Scientist: The target is an SRPBCC domain-containing protein from Actinomycetes: MNSLTKTFSVDRTPEEAFRAITNVRGWWSGEIEGGTETLGDEFTYRVQDIHYSKFRITELVPAKKVSWLVLDSYLSFIHDKEEWTGTTVNFELFERDGRTQLSFTHEGLLPAHECFDVCSDAWGEYINGSLRQLITTGSGLPNSYERDEVIEGVRARESRL

The starting design is a 63-residue minibinder: MSLEERVEEVLEEFLEFLREHGLIHEYYQMQMAYMGMKVDGESPEDILEMLEELYERFERRYQ

Predicted complex (target, then binder):
Amino acid sequence: MNSLTKTFSVDRTPEEAFRAITNVRGWWSGEIEGGTETLGDEFTYRVQDIHYSKFRITELVPAKKVSWLVLDSYLSFIHDKEEWTGTTVNFELFERDGRTQLSFTHEGLLPAHECFDVCSDAWGEYINGSLRQLITTGSGLPNSYERDEVIEGVRARESRL
Amino acid sequence: MSLEERVEEVLEEFLEFLREHGLIHEYYQMQMAYMGMKVDGESPEDILEMLEELYERFERRYQ
């Protein structure tokens, strides 16, 4: 019964990590629409018609915490398509021994939920891979419209009949 | 080995390939597509054909 949690540590300041977290276009998707850096901002994440999520920044404590409430969601690849709605995404920063620890939690997404394994794996790649890389190197691995080849390949096959 | 076991084997190989090359979005897209095909009741034969086509295409590009 554990909430989805990802953690890592870096040799960067909490201020640098915080700035990277709020630069959502730099690590999650270049196609994010809306504001991502100010309390009360609302933004959307979309992968064609198969994943849609809308967020509001509900907590923003410089160099310490960022929280997003999921206002709306549609995950076409599972039966409970609105499974993320009402859940909360949290980023917390702590200083330990001259390093910064980042703790990511998707609160309310539980092992019994249909998408948990896929979503946990994907969050692991974005948080421990892309976001960590953005913090440490200045360049993440965000999604872009030009990288929809897997989805496009599946659709092309379906359209043949 | 059953056809479904073969599908899972190819899927795991392709997902690992994507992860190793830093192709995070393709990784997530592939997982979503696979789940969607399962929810839609796609046959293991059709799923395997799609996986092999995509994996072969990515191998050519990133080798």

Where do they meet?

Colleague: The binder's second helix lies against target residues including Val47, Phe77, Val118 and Tyr126. Its third runs beside the target helix bearing Glu149, Val150 and Arg157. All structures and outcomes here are computed predictions, with no binding measured.

Scientist: Is the E26D mutant a stronger binder?

Colleague: No, it's predicted to be weaker. In the second helix, the shorter aspartate keeps the salt bridge to target Arg147, but lies less snugly against it. Binder Ile24 also loses target Tyr126 and Leu141, suggesting that shortening the side chain disturbs its neighbours.

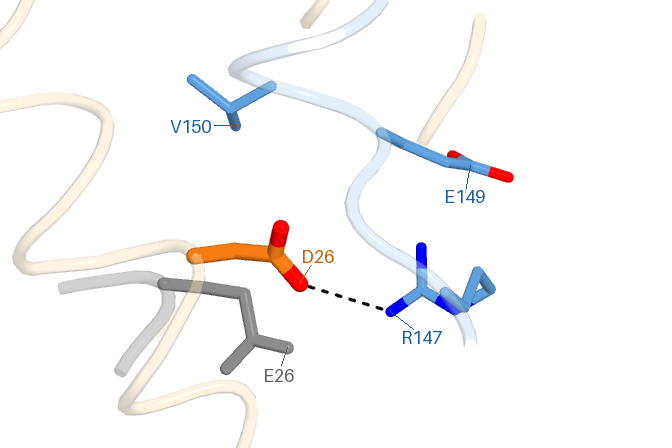
E26D beside target Arg147 and Val150, with the old side chain gray, the new one orange and target residues blue. In every panel, a dashed line is a polar contact in that particular model; the text goes by what most predictions agree on, which may be fewer bonds.

Scientist: Is Q29L, in the same helix, an improvement over the incumbent?

Colleague: No, it's a predicted step backward. Glutamine hydrogen-bonds to target Asp148 and the backbone of Arg147. Leucine keeps the nonpolar contacts with target Val150 and Ile151 but can form neither bond, and binder Glu26 loses its salt bridge.

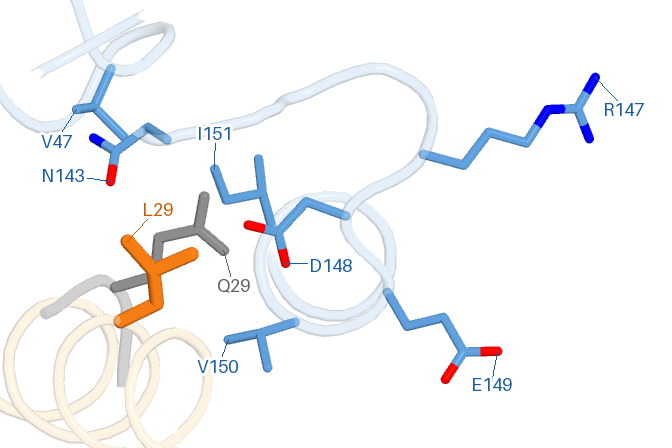
Q29L with target Arg147, Asp148, Val150 and Ile151.

Scientist: How would you characterise the effect of R61N?

Colleague: Unfavourable: modelled binding suffers. Near the end of the third helix, arginine forms a salt bridge with target Glu149. Asparagine, short and uncharged, hardly reaches it, which probably explains the loss.

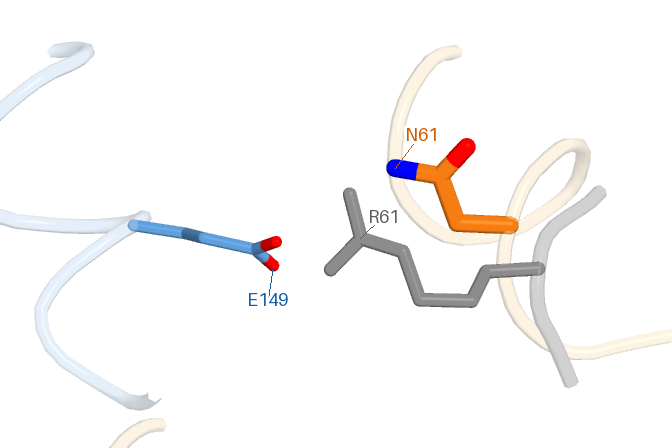
R61N with target Glu149.

Scientist: Does F58D improve or worsen binding?

Colleague: It's expected to worsen it. This third-helix phenylalanine rests against target Glu149 and Val150. Aspartate holds no lasting contact, and the binder shifts position. A negative charge likely suits neither an acidic neighbour nor a greasy one.

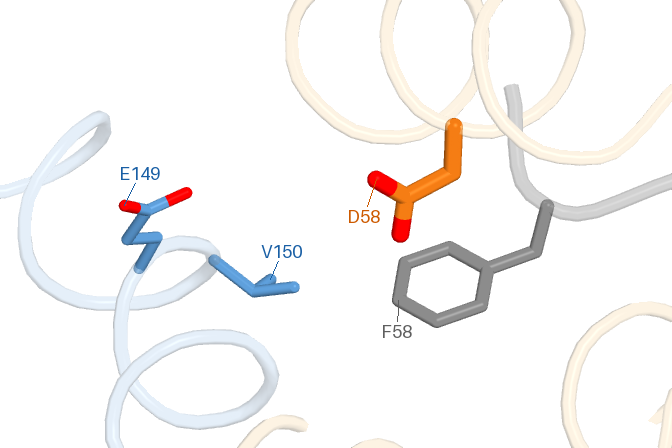
F58D with target Glu149 and Val150.

Scientist: Does E42D outperform the incumbent?

Colleague: No, they perform alike in the prediction. This loop glutamate sits near the like charge of target Glu158. Aspartate withdraws from the target, apparently relieving little strain.

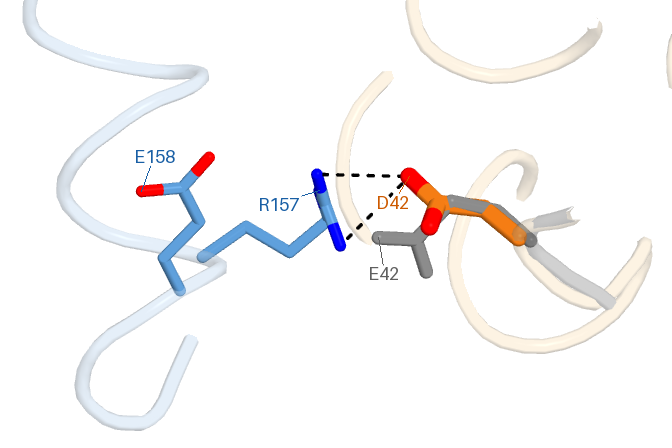
E42D with target Arg157 and Glu158.

Scientist: Is Q29N a stronger binder?

Colleague: No, it's computed to be weaker. Asparagine keeps the hydrogen bond to target Asp148 but loses Val150 and the bond to Arg147's backbone. Leucine lost that backbone bond too, so it may be what matters here.

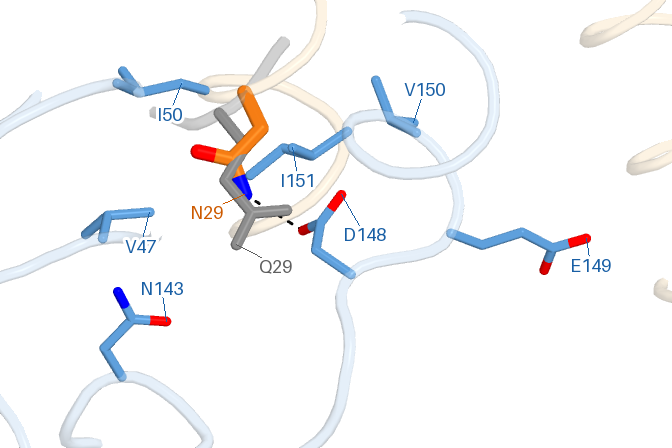
Q29N with target Asp148, Val150 and Ile151.

Scientist: Is M35S an improvement?

Colleague: No, it's predicted to be a large step backward. This second-helix methionine nestles against target Phe77, Ile78 and Val118. With small, polar serine, the binder can't be placed reliably, so its contacts are unknown. Presumably that hydrophobic patch needs covering.

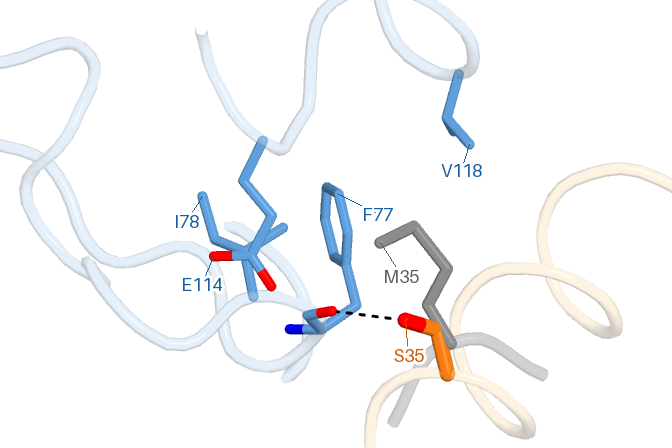
M35S with target Phe77, Ile78 and Val118.

Scientist: What is the effect of D46E?

Colleague: Neutral: predicted binding is unaltered. In the third helix, aspartate makes a salt bridge and a backbone hydrogen bond with target Arg157, whereas glutamate only grazes it. That pairing seems dispensable, and the starting design remains the incumbent.

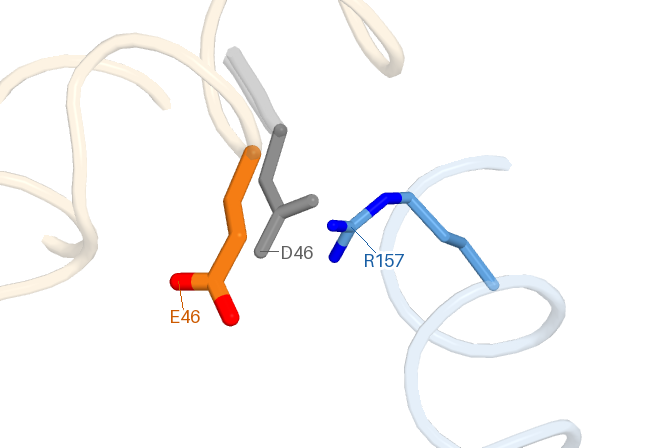
D46E with target Arg157.

Scientist: Does H25G improve or worsen binding?

Colleague: It improves it in the model, and becomes the incumbent. Histidine, early in the second helix, leans on target Asn143 and Arg147, while glycine only brushes Tyr126 and Asn143. Binder Tyr27 gains a hydrogen bond to target Asp121, and binder Gln29 and Met32 reach target Val47 and His51, respectively. Gln29 gives up its bond to target Arg147's backbone. Removing bulk may let the helix settle better.

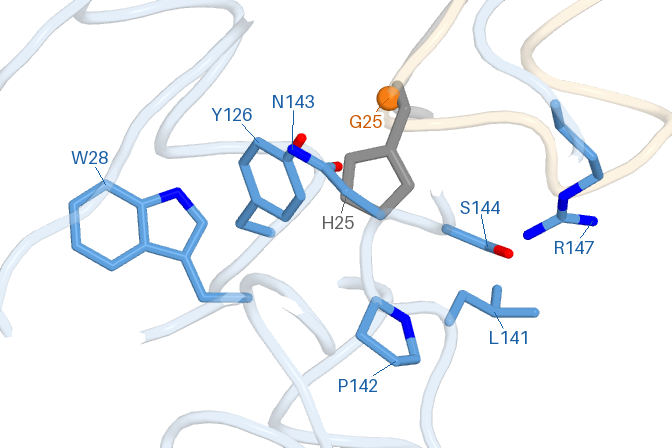
H25G with target Tyr126, Asn143 and Arg147.

Scientist: Does adding V39K outperform that incumbent?

Colleague: Yes, it's predicted to, and it carries forward with H25G. At the far end of the second helix, valine touches only target His79. Lysine's long hydrocarbon stem also lies along Phe77 and Ile78, which plausibly outweighs the like charge of nearby target Lys81.

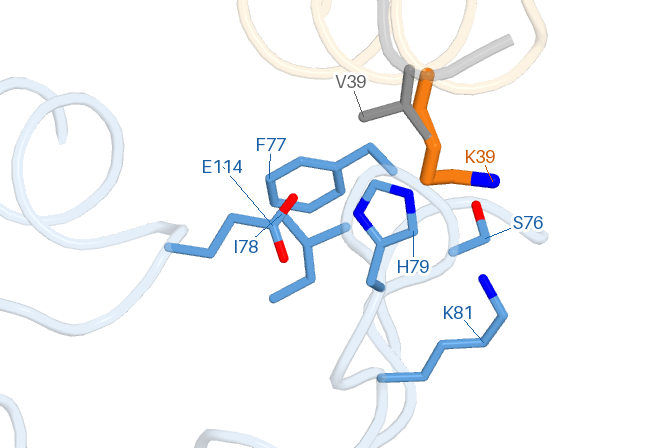
V39K with target Phe77, Ile78, His79 and Lys81.

Scientist: On this background, is Q29L a stronger binder?

Colleague: No, it's expected to bind about as well. Leucine keeps target Val150 and Ile151, losing Val47 and the hydrogen bonds to Asp148 and Ile151's backbone. The bond to target Arg147 is already gone, which may be why a previously harmful substitution is now tolerated.

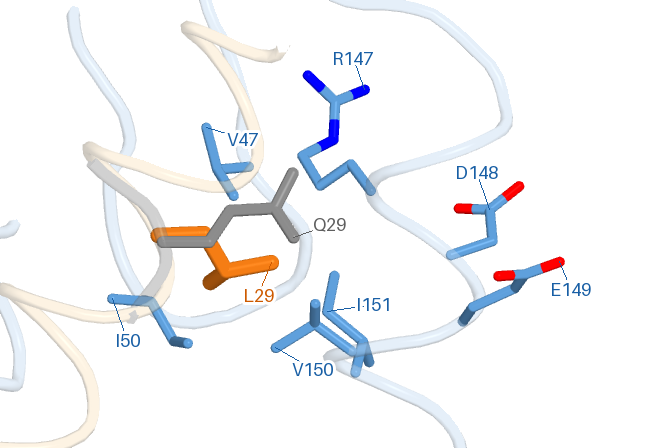
Q29L with target Val47, Asp148, Val150 and Ile151.

Scientist: Is E26Y an improvement over the incumbent?

Colleague: No, it's modelled as on par. Glutamate now touches target Arg147 and Val150 without a salt bridge. Tyrosine instead meets target Tyr145 and hydrogen-bonds to Arg147's backbone, seemingly an even trade.

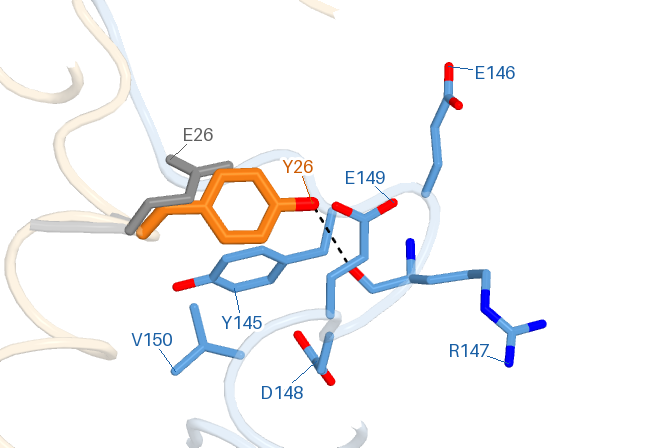
E26Y with target Tyr145, Arg147 and Val150.

Scientist: How would you characterise I24P?

Colleague: Neutral, by prediction. Proline keeps isoleucine's contacts with target Glu125, Tyr126 and Leu141, though not Ser130. It sits at the start of the second helix, where proline's ring is generally easy to accommodate.

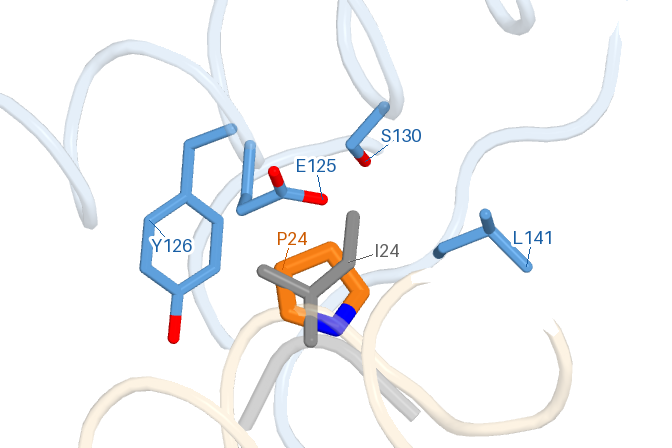
I24P with target Glu125, Tyr126, Ser130 and Leu141.

Scientist: Does Q29Y improve or worsen binding?

Colleague: Neither; the prediction looks neutral. Tyrosine gives up glutamine's hydrogen bonds and target Val150, but lies against Val47, Ile50 and Ile151. As with leucine, nonpolar contact appears sufficient on this background.

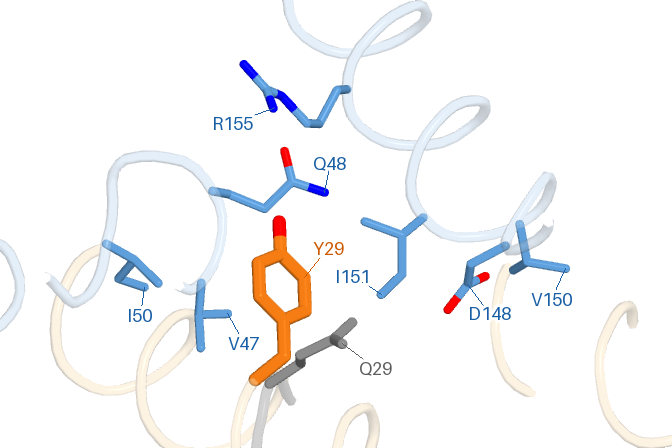
Q29Y with target Val47, Ile50 and Ile151.

Scientist: Does G22L outperform the incumbent?

Colleague: No, their computed binding is alike. In the loop before the second helix, glycine scarcely meets target Leu141, whereas leucine settles against it. The contacts don't explain why that brings no gain.

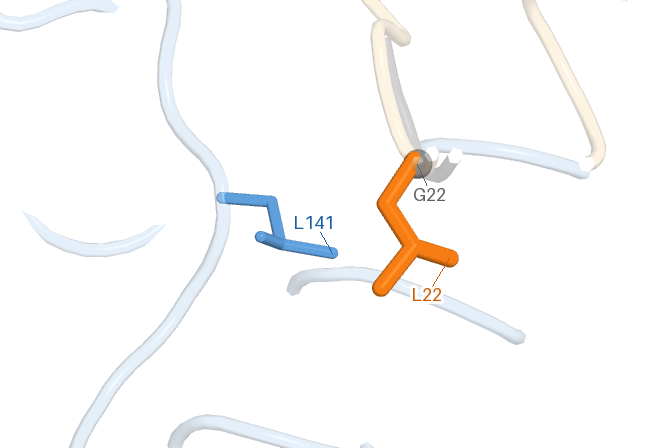
G22L with target Leu141.

Scientist: Is M50E a stronger binder?

Colleague: No, it's predicted to bind about as well. This third-helix methionine touches target Val154 and Arg157. Glutamate drops Val154 but forms a salt bridge with Arg157, which may compensate.

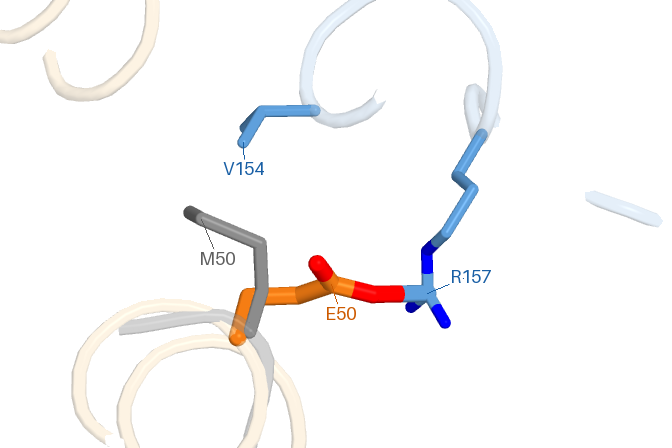
M50E with target Val154 and Arg157.

Scientist: Is Q31E an improvement?

Colleague: No, it's on par in the model. In the second helix, glutamate keeps target Val118 but swaps glutamine's hydrogen bond to Asp121 for a like-charge encounter. New contacts, including binder Tyr28 with target Tyr45 and Tyr126, may offset that.

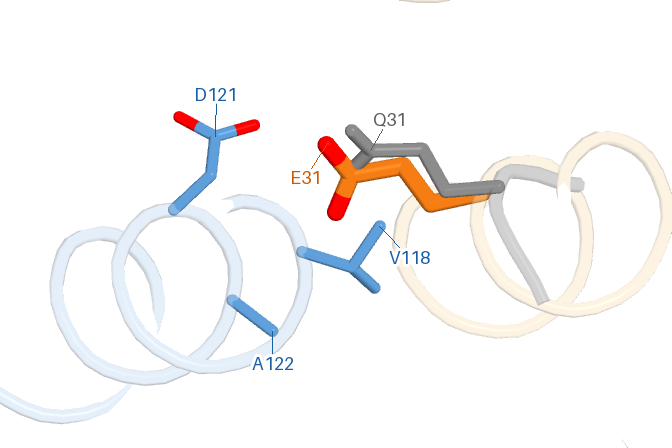
Q31E with target Val118, Asp121 and Ala122.

Scientist: Which design is best overall?

Colleague: H25G/V39K, which is predicted to bind far better than the start, with a confidently modelled interface: MSLEERVEEVLEEFLEFLREHGLIGEYYQMQMAYMGMKKDGESPEDILEMLEELYERFERRYQ

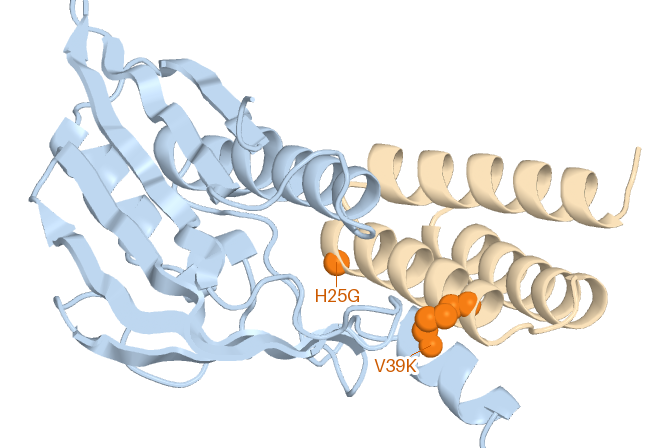
The final complex, with the target pale blue, the binder pale orange and the substituted positions as orange spheres.

Scientist: So what does this target want from a binder?

Colleague: The predictions favour a large hydrophobic side chain at binder position 35, covering target Phe77 and Val118. They also favour phenylalanine at 58 against target Val150, and arginine at 61 paired with target Glu149. Binder Tyr27, Tyr28 and Met32 sit centrally in the interface, though none is tested by substitution.

The predicted gains come from glycine at binder position 25 and lysine at 39, reaching along target Phe77 to His79. With both present, positions 22, 24, 26, 29, 31 and 50 each tolerate a substitution without benefiting. The changes to avoid are short polar or acidic replacements at 35, 58 and 61 and, at least on the starting background, shortening Glu26 or replacing Gln29 with leucine or asparagine.